Minibinder design against a ChrR cupin-like domain

A binder at this site has to cover aromatic and aliphatic side chains on a set of beta strands while accommodating the charged residues among them, which are costly to bury without a partner. The target is a ChrR cupin-like domain-containing protein from Gammaproteobacteria, and the binder is a 71-residue minibinder that meets it with two helices. All structures and outcomes here come from a prediction model's assessment of the interface, and none is measured.

Target sequence: MKFEVIEQALAQWQAVPSERDISLTVFKDSLDSATRTGIRTRLVRFHPGGGTREIYTHDYHEEVYLIEGDQTEVAAPGRAAKTYGPGDYFFRAANTEHGPFHSERGCLLFEVHYY

Starting binder: NEEIQQLYQQIRESLQEIIESYEERAERMRNEPGFDRSAAPAALIAQNRRLRNIIRQLHAAVEAQEAAEQQ

In silico complex, binder last:
Amino acid sequence: MKFEVIEQALAQWQAVPSERDISLTVFKDSLDSATRTGIRTRLVRFHPGGGTREIYTHDYHEEVYLIEGDQTEVAAPGRAAKTYGPGDYFFRAANTEHGPFHSERGCLLFEVHYY
Amino acid sequence: NEEIQQLYQQIRESLQEIIESYEERAERMRNEPGFDRSAAPAALIAQNRRLRNIIRQLHAAVEAQEAAEQQ
Repeated sequence: MKFEVIEQALAQWQAVPSERDISLTVFKDSLDSATRTGIRTRLVRFHPGGGTREIYTHDYHEEVYLIEGDQTEVAAPGRAAKTYGPGDYFFRAANTEHGPFHSERGCLLFEVHYY
Repeated sequence: NEEIQQLYQQIRESLQEIIESYEERAERMRNEPGFDRSAAPAALIAQNRRLRNIIRQLHAAVEAQEAAEQQ
């Protein structure tokens, strides 16, 4: 990863307008669903009170490290609510339903996606 | 502030190391039959923990500078 790309990513946060008070900055995105190759690395920030709106699935694997704050995955049929805190790591296999998430105090996540 | 700039540089270096480690992990998962994707990657967790500590130091340094500027 080139130094210039990392520096630009740290300086450029993009709102996610489909969600509630979430921004992200992408370091690398070579994810290609047609060839099922590549990797995406990003930081995601939930501002205080932020969250995602729906239960999602995707066909890539996801690894998450919660750097700061906390994040709650809301209860759903067959799945109890779960709160993650600083230092937590989790792996979410492809095609696993997840979310919605919310964070009353805000959080910062490092996310990695791959097939 | 020199301390803040050094901490920002440390964040960039830590992120680069983490990204490279995840790229290597992804390559192993594609090329190695039987790679356990659910296993917690202790080295990556340690790298992320170091990043978190640097970010906390940066927040503290920024807060201290802001307090000094108001006096």

At the start, binder helix 1 runs from the target's Ile6 and Leu10, across Phe27 and Phe110, to Tyr114. Helix 2 lies along the target's Tyr89, Tyr65, Ile67 and Glu68. All mutations are in the binder, and each candidate is made from and compared with the baseline, the best design so far.

Candidate 1. Asn48 to Tyr and Ile55 to Leu leave predicted affinity about the same. Tyr48 keeps the contact with target Tyr65 and adds Phe110. Ile55 only grazes the target's Ile67, Glu68 and Leu108, whereas Leu55 rests against its Met1 and Ile6. Binder Arg56 also gains a salt bridge to target Glu68. The added contacts bring no clear benefit, so the baseline stands.

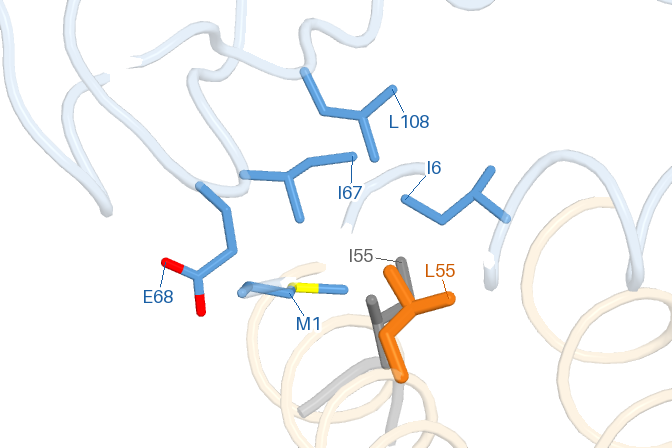
Ile55 to Leu, with the old side chain gray, the new one orange, and target Met1, Ile6, Ile67, Glu68 and Leu108 blue. Here and below, any dashes link polar atoms that lie close in one sampled model; the text goes by what most predictions agree on, which may be fewer bonds.

Candidate 2. With Gln16 to His, Ile18 to Tyr, Ile19 to Val and Ile55 to Tyr, the design is predicted to bind worse. In the baseline, Gln16 meets target Ile6, Ile18 meets target Phe110, and Ile19 meets target Phe27 and Thr41. The model cannot place this candidate reliably, and no single mutation can be blamed.

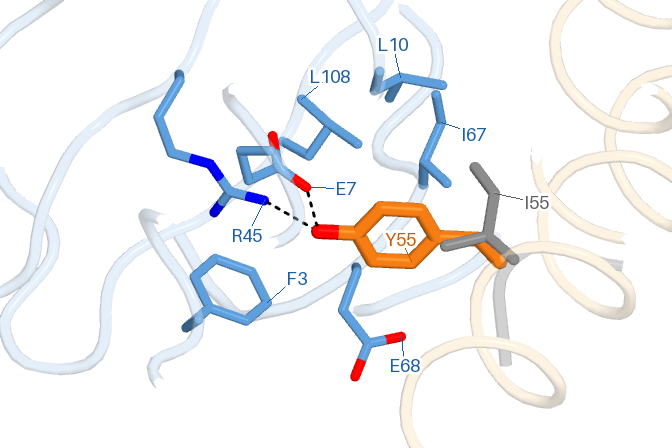
Ile55 to Tyr, with target residues including Phe3, Ile67, Glu68 and Leu108.

Candidate 3. Pro41 to Arg and Arg56 to Gln make the modelled interaction much stronger. On helix 2, Arg41 keeps proline's contact with target Tyr89 and extends to Phe91, while position 56 has no lasting partner before or after. Arginine can lie along aromatic rings, and replacing proline may ease the helix backbone, but neither mutation is tested alone. Both enter the baseline.

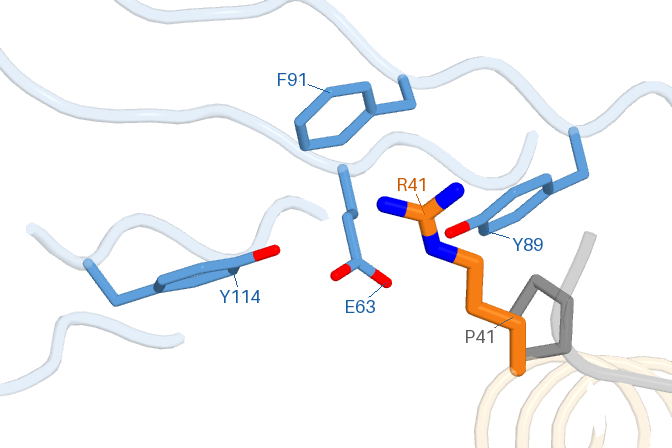
Pro41 to Arg, with target Glu63, Tyr89, Phe91 and Tyr114.

Candidate 4. After Ile19 to Tyr and Glu66 to Val, predicted affinity falls sharply. Ile19 sits against target Phe27 in the baseline, whereas Glu66 makes no consistent contact. That points to position 19, although the candidate has no dependable structure to confirm it.

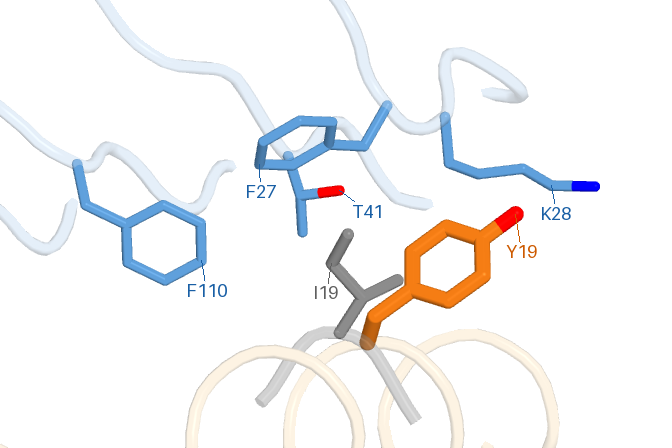
Ile19 to Tyr, with target Phe27, Lys28, Thr41 and Phe110.

Candidate 5. Leu15 to Ile and Glu23 to Ala make the design far less likely to bind, by the model. Position 15 still meets the target's Phe27 and Phe110 but trades its Leu10 for Ile6. Ala23 touches target Lys28 but cannot form glutamate's salt bridge to it. The lost charge pair, the altered branching at 15, or both could be responsible.

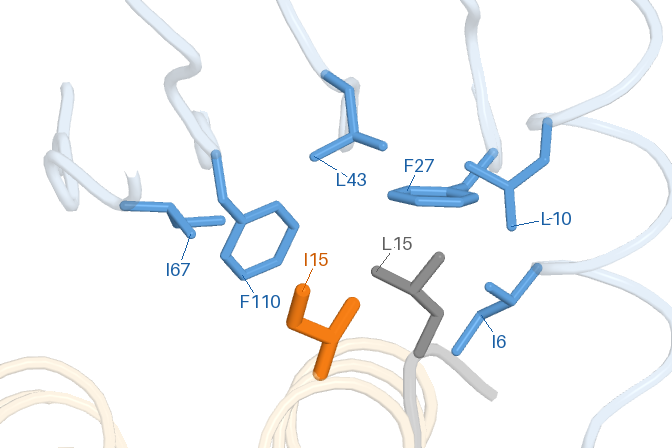
Leu15 to Ile, with target residues including Ile6, Leu10, Phe27 and Phe110.

Candidate 6. With Ile19 to Tyr alone, the modelled interface deteriorates severely. Isoleucine's contact with target Phe27 gives way to an uncertain placement of the binder. This mutation is enough to account for candidate 4, probably because a phenol ring is too large for the space beside target Phe27.

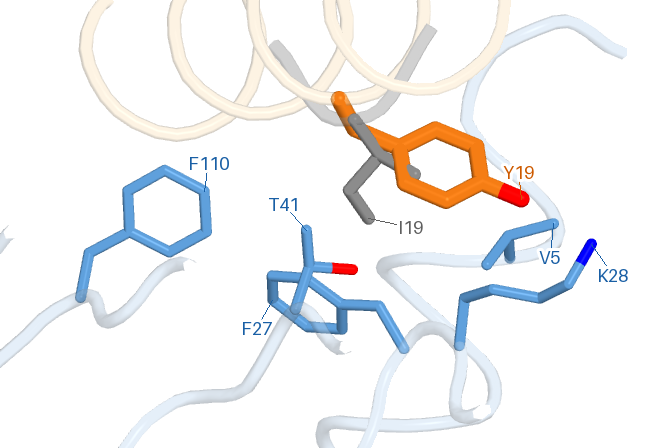
Ile19 to Tyr, with target Val5, Phe27, Lys28, Thr41 and Phe110.

Candidate 7. Arg52 to Lys weakens the modelled interaction. Arg52 lies against the target's Tyr65 and Ile67 and hydrogen bonds to the Ile67 backbone, while Lys52 touches target Gly87 instead. New contacts from binder Ile11 and Arg25 do not compensate. Since the charge is unchanged, arginine's shape and hydrogen bonding seem to matter.

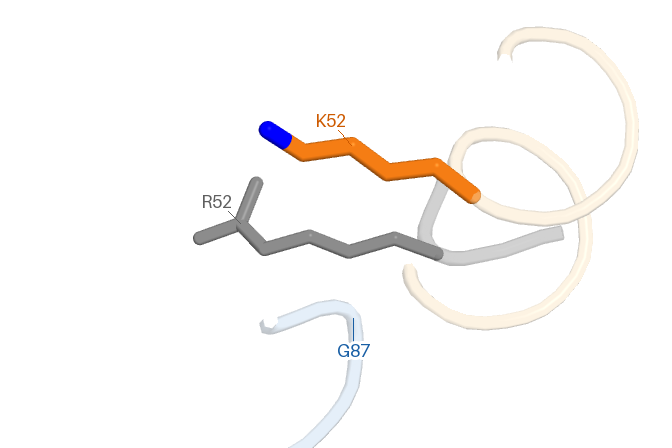
Arg52 to Lys and target Gly87, with the old binder superimposed on the new pose.

Candidate 8. Leu58 to Ala raises predicted affinity greatly. Leu58 has no stable partner on the target, yet the smaller Ala58 meets target Val5. On helix 1, Tyr8 gains the target's Val5 and Gln8, and Ile11 gains its Ala9. Removing bulk may let the target's N-terminal helix settle against both binder helices. Ala58 is carried forward.

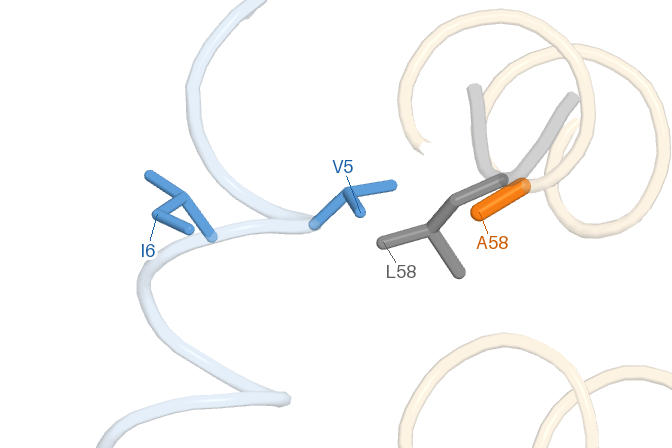
Leu58 to Ala, with target Val5 and Ile6.

Candidate 9. Combining Ile11 to Lys, Arg12 to Lys, Tyr22 to Ser and Arg41 to Met gives a design predicted to bind far worse. In the baseline, Ile11 and Arg12 touch target Ala9, with Arg12 hydrogen bonding to its backbone. Tyr22 covers the target's Thr41, Phe110 and Val112, and Arg41 lies on its Tyr89. No trustworthy arrangement emerges for the candidate, so the effects cannot be separated.

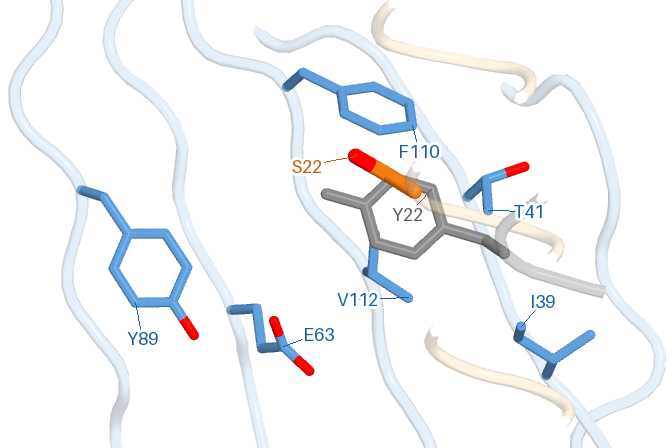
Tyr22 to Ser, with target residues including Thr41, Phe110 and Val112.

Candidate 10. Ile19 to Val and Tyr22 to Ser leave the modelled interaction about as strong as before. Val19 retains target Phe27, while Ser22 keeps target Val112 but gives up Thr41 and Phe110. Binder Ala26, Leu44 and Asn48 now reach the target's Ile39, Glu63 and Phe110, respectively, perhaps offsetting the missing ring. The baseline is unchanged.

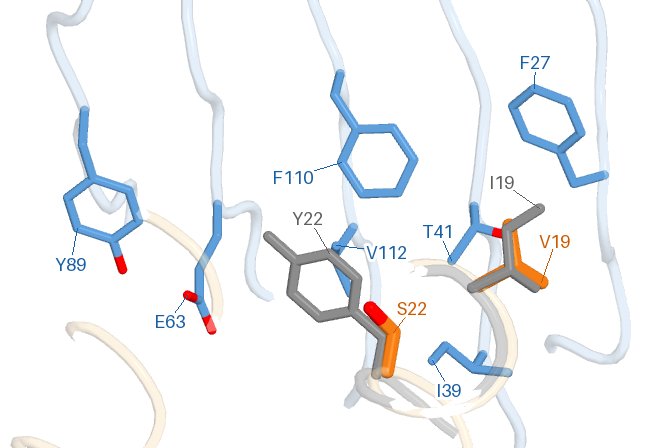
Tyr22 to Ser and Ile19 to Val, with target residues including Phe27, Thr41, Phe110 and Val112.

Candidate 11. With Tyr8 to Gly, Met29 to Val, Arg52 to Ser and Ile55 to Tyr, predicted affinity falls. Gly8 loses tyrosine's contacts with the target's Val5, Gln8 and Ala9, and position 29 lets go of target Tyr114. Ser52 preserves the hydrogen bond to target Ile67, and Tyr55 spreads beyond target Glu68 to Phe3, Ile67 and Leu108. The binder shifts, its Ile11 and Arg12 leaving target Ala9, which suggests a poorer fit around the target's N-terminal helix.

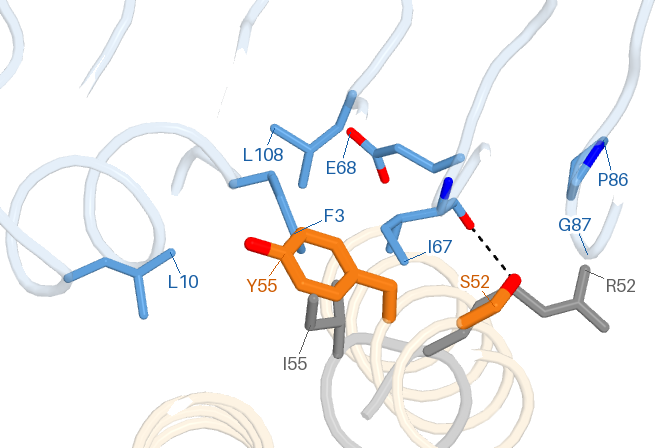
Ile55 to Tyr and Arg52 to Ser, with target residues including Phe3, Ile67, Glu68 and Leu108.

Candidate 12. Leu44 to Phe makes little difference to predicted affinity. Leu44 does not engage the target consistently, whereas Phe44 meets its Tyr65, Tyr89, Phe110 and Val112. Binder Tyr22 meanwhile leaves target Phe110 and picks up Ile39 and Tyr114. The two binder rings may compete for the same surface. The baseline keeps Leu44.

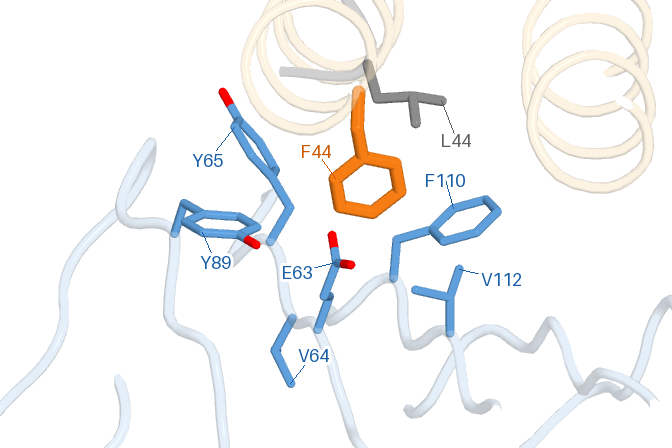
Leu44 to Phe, with target residues including Tyr65, Tyr89, Phe110 and Val112.

Candidate 13. Tyr22 to Ser by itself makes the modelled interaction much weaker. Serine again loses the target's Thr41 and Phe110 and keeps Val112. Binder Ile55 and His59 also leave target Glu68, which pairs with binder Arg52 instead. Comparison with candidate 10 implies that Val19 makes Ser22 tolerable, though the contacts at those two positions do not show why.

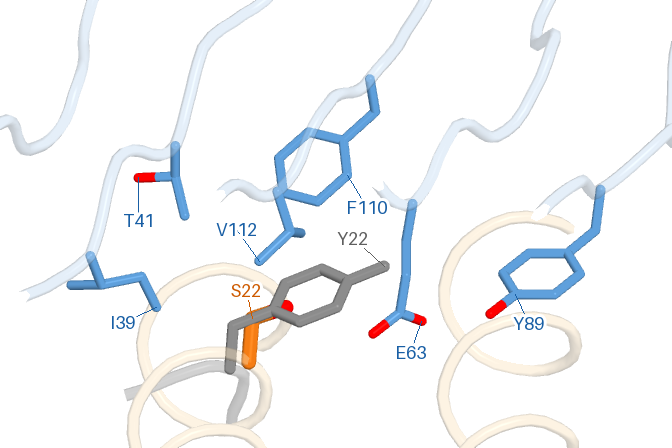
Tyr22 to Ser, with target Ile39, Thr41, Glu63, Tyr89, Phe110 and Val112.

Candidate 14. A design carrying Ile19 to Lys and Met29 to Val is much less likely to bind, by the model. The original residues rest on the target's Phe27 and Tyr114, respectively, and the new ones cannot be located with confidence. Burying a charge beside target Phe27 is a plausible cost, but shortening position 29 may contribute.

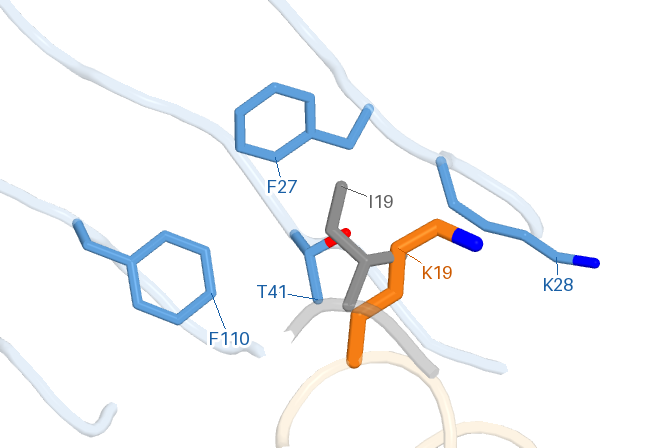
Ile19 to Lys, with target Phe27, Lys28, Thr41 and Phe110.

Candidate 15. Under Ile11 to Trp, Leu15 to Trp, Tyr22 to Trp and Arg49 to Phe, the modelled interface deteriorates greatly. In the baseline, Leu15 nests among the target's Leu10, Phe27, Leu43 and Phe110, flanked on helix 1 by Ile11 and Tyr22, while Arg49 only brushes target Tyr65. Three tryptophans probably overcrowd this helix face, but the predicted complex is too uncertain to tell.

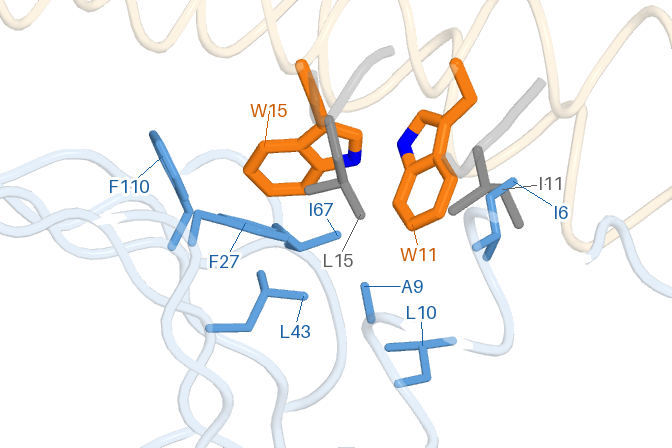
Leu15 to Trp and Ile11 to Trp, with target residues including Ala9, Leu10, Phe27, Leu43 and Phe110.

Candidate 16. Ile19 to Trp lowers predicted affinity steeply. Where isoleucine fits against target Phe27, tryptophan leaves the model without a convincing binding mode. Together with the tyrosine result, this suggests a size limit that hydrophobicity cannot overcome.

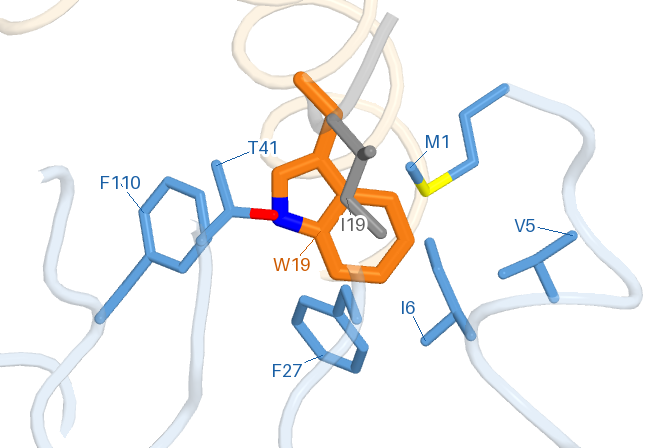
Ile19 to Trp, with target residues including Phe27, Thr41 and Phe110.

Candidate 17. With Arg52 to Ser and Ala58 to Arg, the design is predicted to bind much worse. Ser52 maintains the hydrogen bond to the target's Ile67 backbone, but Arg58 loses alanine's contact with target Val5. The binder moves, and its Tyr8 leaves the target's Val5, Gln8 and Ala9. This fits a need for a small residue at 58, although Ser52 may share the blame.

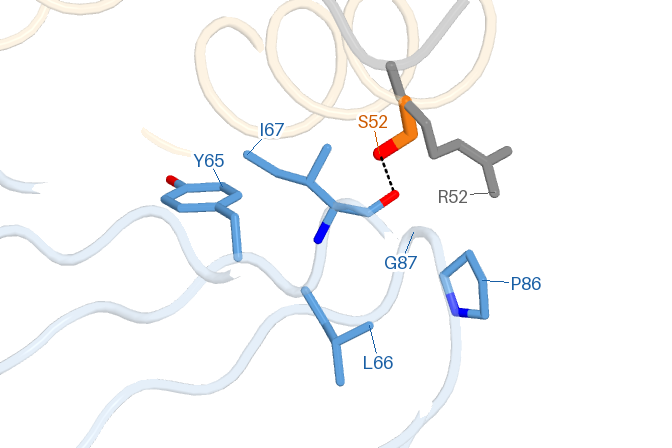
Arg52 to Ser, with target Tyr65, Leu66, Ile67, Pro86 and Gly87.

Candidate 18. Ile19 to Val, Tyr22 to Ser, Ala26 to Val and Leu44 to Phe together improve the modelled interface. Val19 stays on target Phe27, and Ser22 keeps only target Val112. Phe44, unlike leucine, covers the target's Tyr89, Phe110 and Val112. Val26 turns a glancing contact with target Ile39 into a full one and adds Tyr114. Binder Arg30 also reaches target Thr37, and binder Arg41 hydrogen bonds to target Tyr89. Val26 and Phe44, the additions relative to candidate 10, plausibly fill space vacated by Tyr22, though their shares are unknown. All four mutations join the baseline.

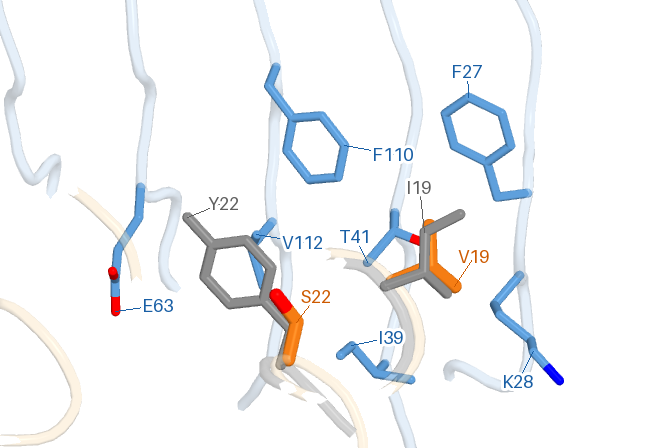
Tyr22 to Ser and Ile19 to Val, with target residues including Phe27, Ile39, Phe110 and Val112.

Candidate 19. After Met29 to Leu, predicted affinity holds roughly steady. Both side chains lie against target Tyr114, and either seems to offer the ring enough nonpolar surface. Met29 stays.

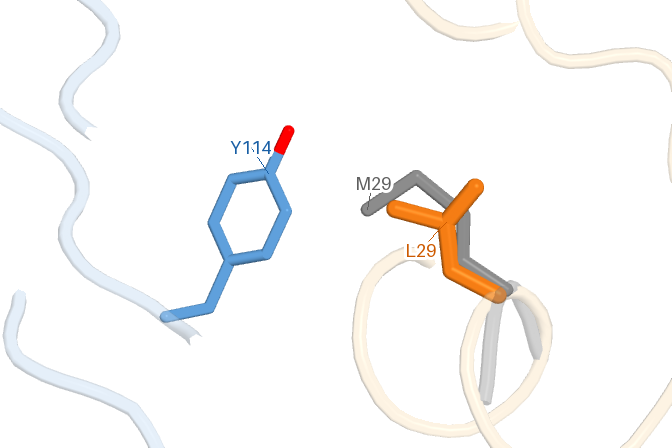
Met29 to Leu, with target Tyr114.

The best design overall is candidate 18, which is predicted to bind far better than the start and has a confidently modelled interface. It carries Ile19 to Val, Tyr22 to Ser, Ala26 to Val, Pro41 to Arg, Leu44 to Phe, Arg56 to Gln and Leu58 to Ala.

Final binder: NEEIQQLYQQIRESLQEIVESSEERVERMRNEPGFDRSAARAAFIAQNRRLRNIIQQAHAAVEAQEAAEQQ

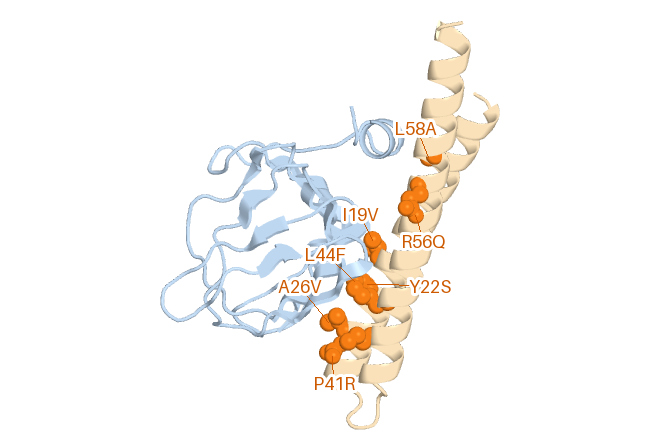
The whole final complex, with the target pale blue, the binder pale orange, and side chains that differ from the start as orange spheres.

For this target, the predictions favor a core of modestly sized aliphatic residues on helix 1: Leu15, Ile18 and Val or Ile at 19, set against the target's Phe27 and Phe110. They also favor an aromatic ring over the target's Phe110 and Val112. Binder Tyr22 can supply it, but the best arrangement uses Phe44 together with Val19, Ser22 and Val26. Met or Leu at 29 suits target Tyr114, and a small Ala58 goes with close contact between binder Tyr8 and the target's N-terminal helix.

Around that core, the favored design pairs binder Glu23 with target Lys28 and binder Arg25 with target Glu63. Its Arg12 and Arg52 hydrogen bond to the target backbone at Ala9 and Ile67, its His59 to target Glu68, and its Arg41, introduced alongside Gln56, to target Tyr89.

The predictions disfavor large aromatics at binder position 19, Lys at 52, Leu at 58, and Ser22 without supporting mutations. Lys19, Arg58, several tryptophans on helix 1, and Ile15 with Ala23 also look best avoided, though that evidence comes only from combined mutations.